The target was a DUF3617 domain-containing protein from Gammaproteobacteria. Its binding site was a largely hydrophobic sheet surface, bordered by a methionine-rich helix and acidic loops.

Target sequence: MTHTMTKMLFTGLMLASTQIHAADYDFEPGLWETTWKTEIIELDAPAEMEKLMRSMGNRPVYTETECIKDIASSFDSERDKENEGEECKTTTNRISANKMEFETSCTAPGEVTKTVGEIHFNGKTSTAKLEMTSASAEESMNIKSTLVGNGKYIGACD

Starting 66-residue minibinder: MKRPYRLLLAFFRFVFRLARYLSRRRYRELAEEFLRVYERLAERNPDPDLAAIVRAMRRKLERYPR

The two are predicted to dock like this:
Amino acid sequence: MTHTMTKMLFTGLMLASTQIHAADYDFEPGLWETTWKTEIIELDAPAEMEKLMRSMGNRPVYTETECIKDIASSFDSERDKENEGEECKTTTNRISANKMEFETSCTAPGEVTKTVGEIHFNGKTSTAKLEMTSASAEESMNIKSTLVGNGKYIGACD
Amino acid sequence: MKRPYRLLLAFFRFVFRLARYLSRRRYRELAEEFLRVYERLAERNPDPDLAAIVRAMRRKLERYPR
């Protein structure tokens, strides 16, 4: 009797503990202003296409605001369906209240894309950095790009 | 499809995989900007394959939440 009741209590506590980990980062939910920068690090493509691709991919730094209630929305499965015929799987790993790592792998016929990144949180400031590599063996094209975001909390959402 | 057009399509997919980490508004802005570039290219270079790329981009934008 005593051993059975004790096992049930510990089992219940263990289940409750696993859910707390997913909820909390040192991140103030609300309206965030983020400055984004992207760079093409590698672009292996036919020379006649490379200039066009670089001209289209060369984006100025830009700043936007967004209401962010929870970090998980950045990994929304709805966004993973943005290219037809593509399958994506995302994993996240909480390193601490101040750091999350993530990885996304996407596959389509003849094409593989992998994203590795991290987000650092410090209450009302944050940084995000990711590297994305895509390889198309059929087209003999390899692209590597970075995306860096620096964010700050600026108030409550409307 | 001709290889240059397959490369343009692959590049479009790469850009929009990268843009998924941005706001939905910014994603839409980029999609519209790229669509305009490809539309102008298709006008100067009439080709069924390039026209198909433009239609695919337009369809994707129409399905994307606002």

The binder's first helix lay across the sheet, while its second met target M56 and R59. All structures were computed, and changes in binding were judged by a prediction model's scoring of the interface, without laboratory measurement.

## Variant 1: F11Y

F11, in the binder's first helix, rested against target M53 and I143. The replacement F11Y was predicted to impair binding greatly, so the starting design remained the incumbent. Tyrosine kept both contacts, reached target M56 and hydrogen-bonded to the M53 backbone. Burying a hydroxyl among these nonpolar side chains may have cost more than the bond returned.

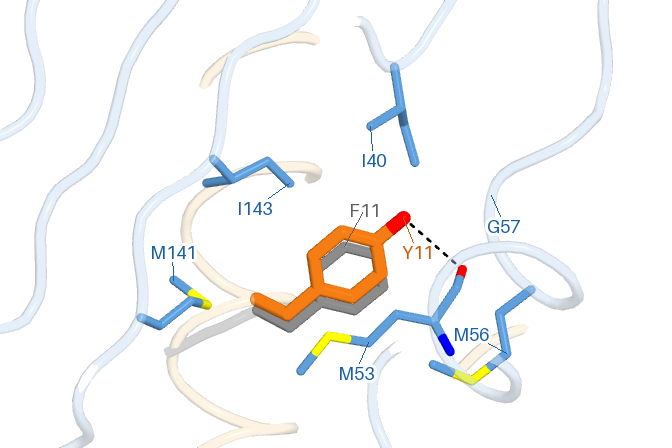
F11Y is shown with the old side chain gray, the new one orange, and target residues, including M53, M56 and I143, blue. Dashes in these pictures mark polar contacts in a single prediction; some don't hold up in repeat predictions, and the text doesn't count them.

## Variant 2: L7P

L7P replaced a leucine early in the first helix that touched target P46, M49, E139 and M141. Predicted affinity was higher, and this variant became the incumbent. Proline retained only P46 and M49, but binder Y5, R6 and L8 gained contacts with target M49, E138 and L52, respectively. Proline is often tolerated in a helix's first turn and may have positioned its neighbors better.

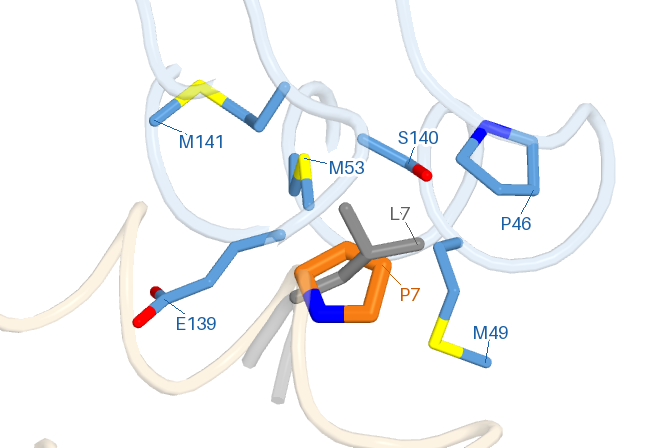
L7P is shown beside target P46, M49, E139 and M141.

## Variant 3: F14W

Binder F14 lay mid-helix against target strand residues M132, T133, S134, I143 and S145. F14W was inferior by the score and was dropped. Tryptophan reached target I40 and hydrogen-bonded to S145 but left T133 and S134, suggesting that the larger ring fitted this patch less well.

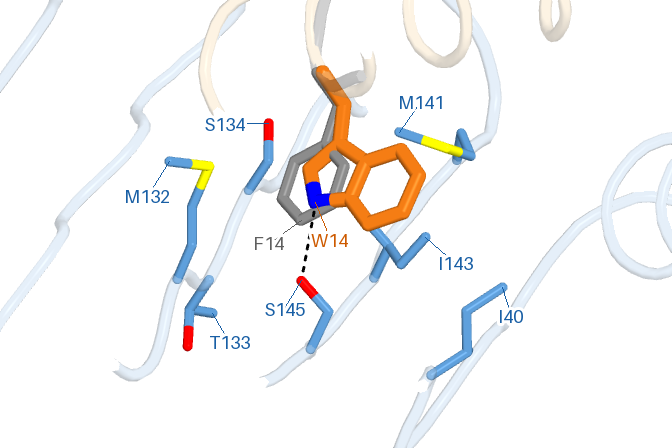
F14W is shown with target I40, M132, S134 and S145.

## Variant 4: P7I/R25L

P7I/R25L changed the proline touching target P46 and M49 and a loop arginine that grazed target Y62, E64 and T65. The pair was computed to be highly unfavorable and was discarded. No reliable pose emerged, and neither replacement could be blamed individually.

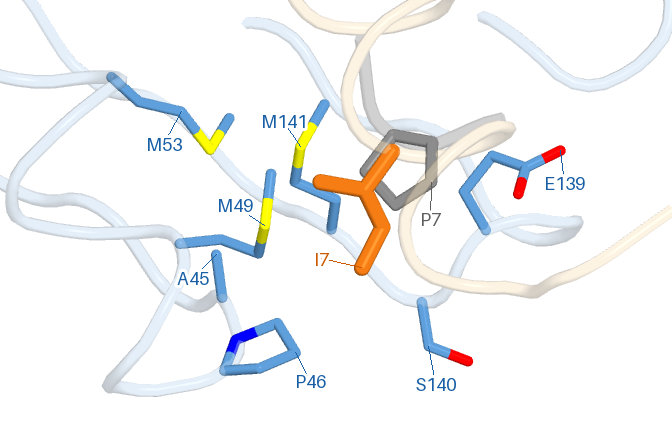
P7I is shown near target P46, M49 and M141.

## Variant 5: A10K/S23K

Binder A10, in the first helix, contacted target E139 and M141, while loop residue S23 hydrogen-bonded to target E64. With A10K/S23K, predicted affinity was far lower, and the incumbent stood. The binder could not be placed with confidence. Despite the nearby acids, either lysine may have been too long for its position.

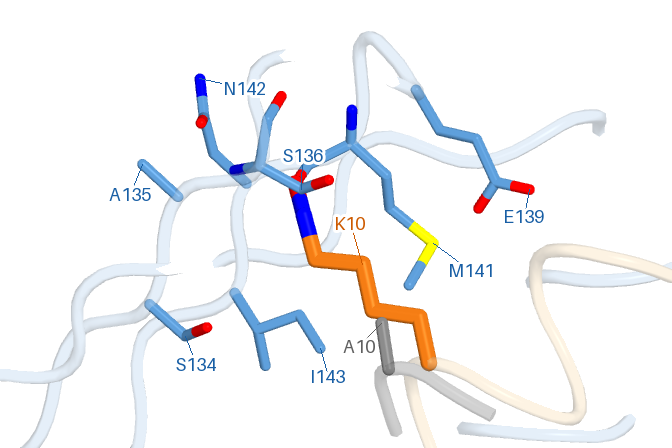
A10K is shown near target S134, E139 and M141.

## Variant 6: V37I/R63K

V37I/R63K altered a second-helix valine against target M56 and a third-helix arginine bonded to target E82 and the K81 backbone. The modelled interaction was essentially unchanged, and the pair was not adopted. Of these contacts only the E82 salt bridge disappeared, consistent with conservative replacements, although opposing effects could have cancelled.

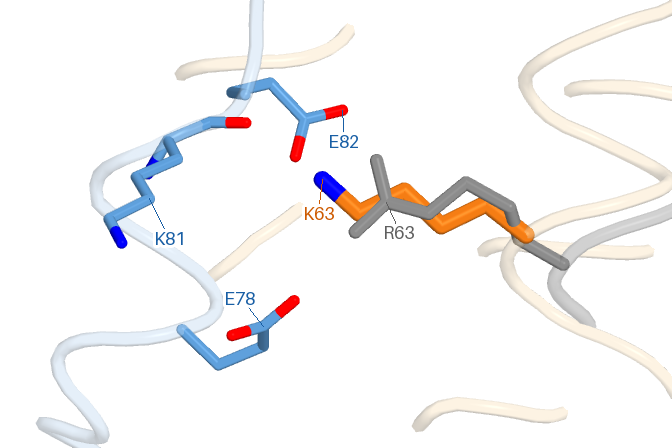
R63K is shown with target E78, K81 and E82.

## Variant 7: F11I

F11I removed the binder ring lying against target M53 and I143. It was far inferior by the score and was rejected. No dependable pose was obtained. Taken with F11Y, this suggested that the position needed a side chain both aromatic and nonpolar.

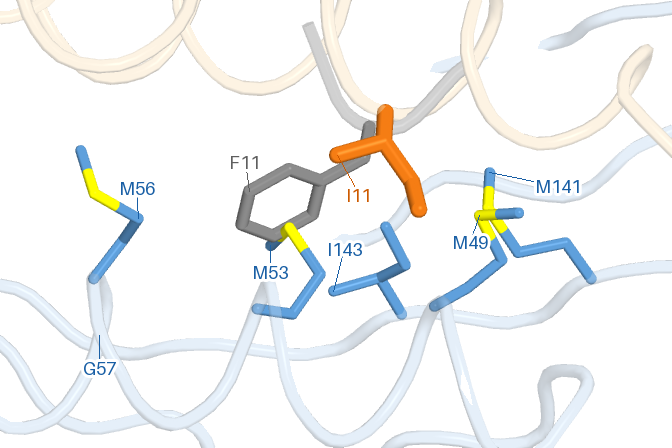
F11I is shown among target M53, M56 and I143.

## Variant 8: R6H

Binder R6, early in the first helix, formed salt bridges with target loop residues E138 and E139. R6H was predicted to impair binding severely and was not kept. Its pose was uncertain, but a shorter, mostly neutral histidine plausibly engaged this acidic loop less well.

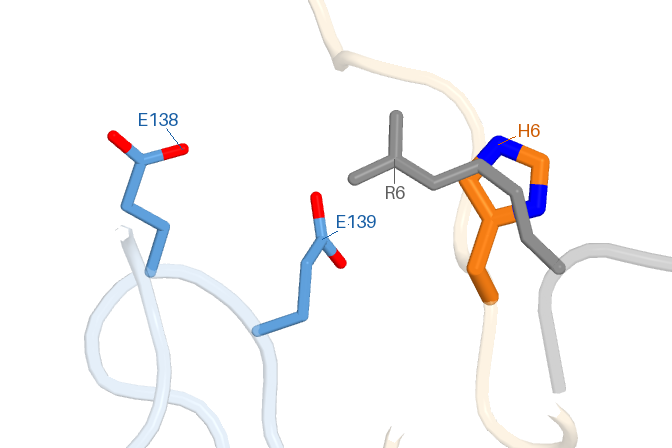
R6H is shown beside target E138 and E139.

## Variant 9: P4W

P4W enlarged a residue in the binder's opening loop that only brushed target M49. The modelled interaction became much weaker, leaving the incumbent in place. Tryptophan settled against M49, while binder Y5 lost that contact and R6 lost both salt bridges. The bulky ring may have displaced its neighbors.

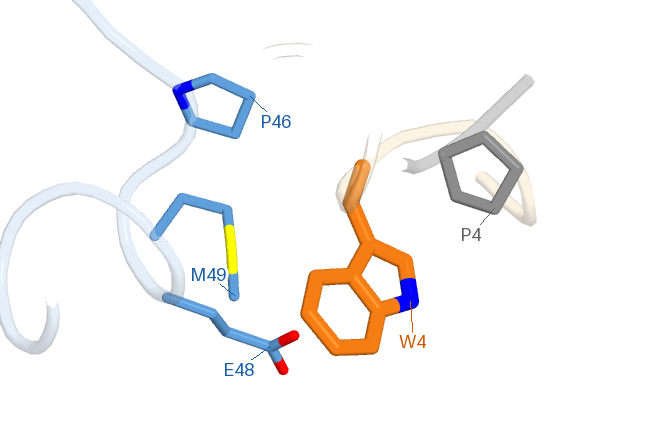
P4W is shown with target P46, E48 and M49.

## Variant 10: R26Y

Binder loop residue R26 touched target Y62 and sat near the like-charged target R59. R26Y was computed to be strongly unfavorable and was dropped. Tyrosine contacted target R59, P60 and Y62 and hydrogen-bonded to the M56 backbone. These local gains did not explain the result, though some first-helix contacts were lost.

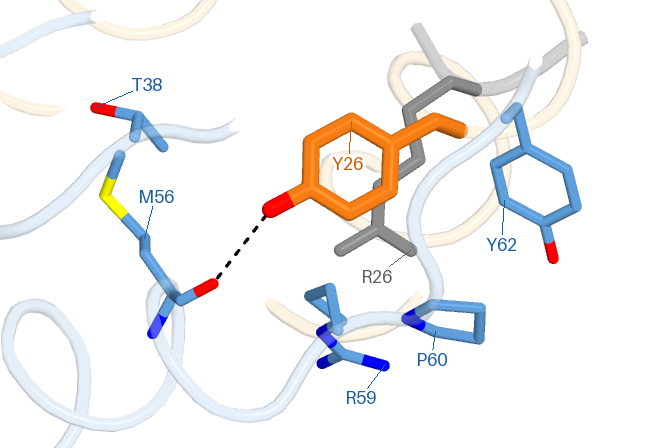
R26Y is shown near target M56, R59, P60 and Y62, with the old binder overlaid on the new pose.

## Variant 11: F14H/L22A

F14H/L22A changed the ring spanning the target strands around S134 and S145, and the first helix's last residue, which touched target W36, L147 and R79. The pair was predicted to improve binding and joined L7P in the incumbent. Histidine preserved the ring's contacts and added hydrogen bonds to both serines. Alanine kept W36 and L147, reached target Y62, and made a backbone hydrogen bond to W36 instead of R79. Either replacement could have supplied the gain.

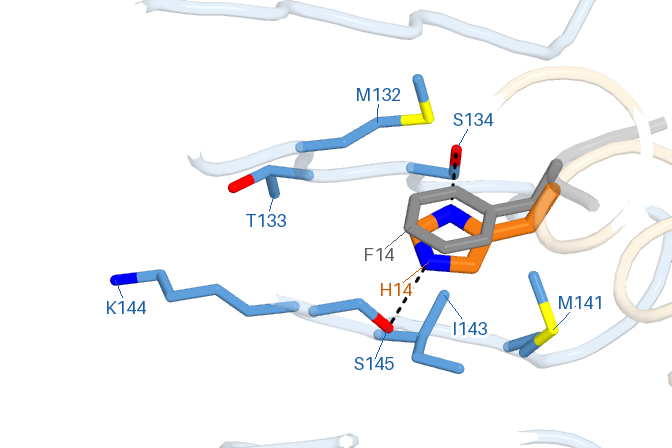
F14H is shown with target M132, S134, I143 and S145.

## Variant 12: A10F

Binder A10 lay against target E139 and M141, its backbone hydrogen-bonded to E139. A10F gave much lower predicted affinity and was rejected. Phenylalanine spread over target E111, S134, A135, S136, M141 and I143 but lost E139, and binder P4, Y5 and R6 also lost contacts. A small residue probably let the helix sit closer to the target loop.

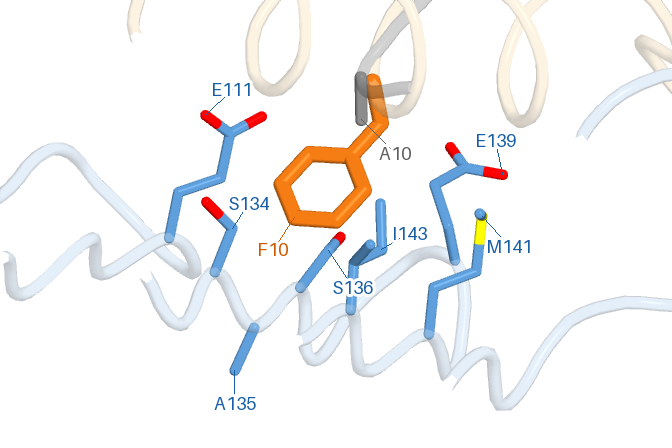
A10F is shown among target E111, S136, E139 and M141.

## Variant 13: P4D/R24P

P4D/R24P affected two binder loops: P4 now touched target E48, and R24 formed a salt bridge with target E66, close to target R79. The variant was inferior by the score and was not retained. Both new residues made only glancing contact. Losing the salt bridge or placing an acid near E48 could have been responsible.

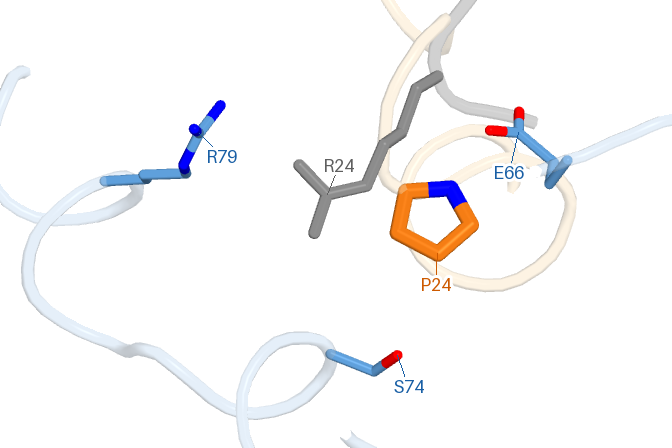
R24P is shown with target E66, S74 and R79.

## Variant 14: Y21F

Binder Y21, late in the first helix, contacted target F102, T115, L130 and M132 and hydrogen-bonded to T104. Y21F left predicted affinity about level, and tyrosine stayed. Phenylalanine lost the bond and lay against target W36, F102, L130 and L147, suggesting that hydrophobic packing sufficed here.

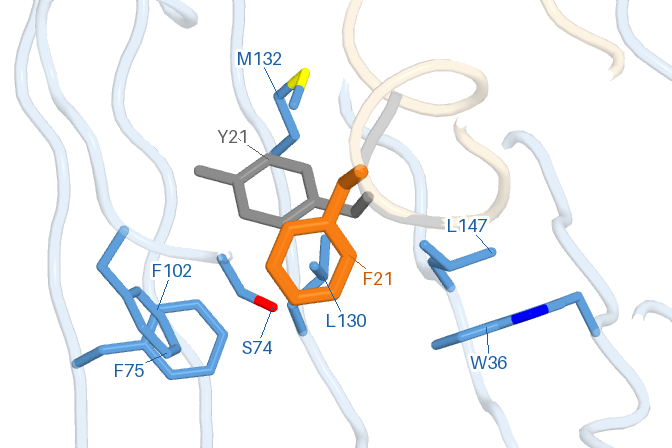
Y21F is shown among target W36, F102, L130 and L147.

## Variant 15: H14F

H14F reverted the histidine bonded to target S134 and S145 while keeping binder A22. The modelled interaction became far weaker, so histidine was retained. Phenylalanine touched the same residues without either hydrogen bond. This isolated a contribution from H14, probably because its compact ring engaged both serines, whereas tryptophan had bonded only to S145.

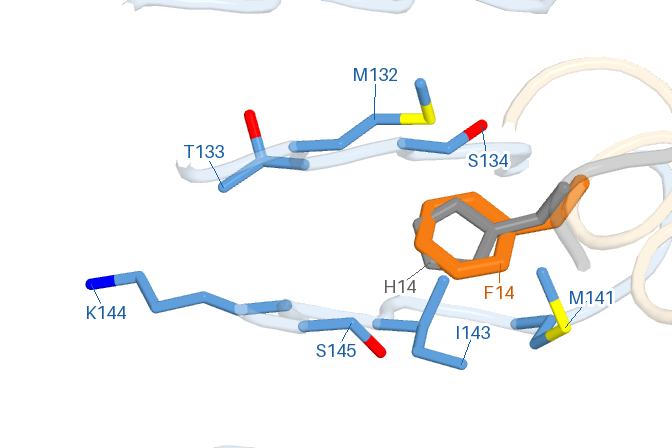
H14F is shown with target M132, S134, I143 and S145.

## Variant 16: R26Q

Binder R26 now touched target Y62 and formed a salt bridge with target E64. R26Q was computed to be roughly neutral and was not adopted. Glutamine kept only Y62, so the charge appeared dispensable. The earlier tyrosine, tested in a different incumbent, may have been too bulky.

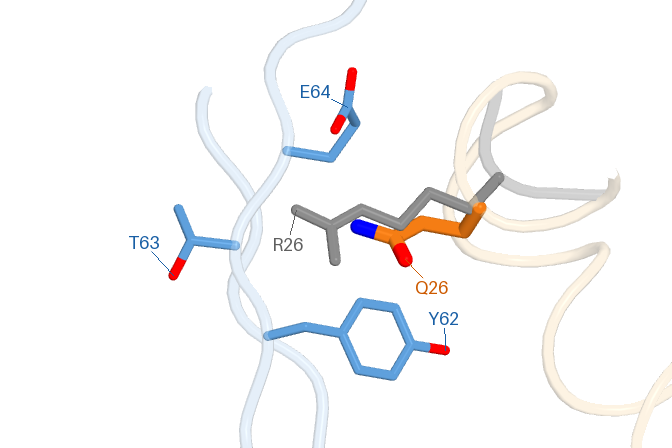
R26Q is shown beside target Y62, T63 and E64.

## Final design and target preferences

The best design was variant 11, carrying L7P/F14H/L22A, and it was far superior to the start by the score.

Final sequence: MKRPYRPLLAFFRHVFRLARYASRRRYRELAEEFLRVYERLAERNPDPDLAAIVRAMRRKLERYPR

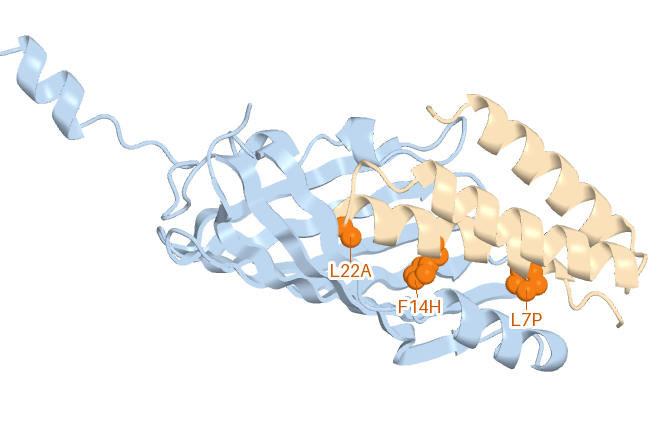
The final complex is shown with the target pale blue, the binder pale orange, and the L7P/F14H/L22A side chains as orange spheres.

The predictions favored an interface carried by the binder's first helix, with proline at 7, a small residue at 10, phenylalanine at 11 against target M53 and I143, and histidine at 14 bonded to target S134 and S145. Arginine was preferred to histidine at 6, beside the acidic loop, and either tyrosine or phenylalanine served at 21. Alanine at 22 was accommodated, though its own benefit was not established, and position 26 accepted arginine or glutamine.

The predictions argued against large aromatics at binder positions 4, 10 and 26, tryptophan at 14, and tyrosine or isoleucine at 11. Added bulk often made new local contacts while others were lost, and the favored side chains instead matched the space and polarity of their patch of the target.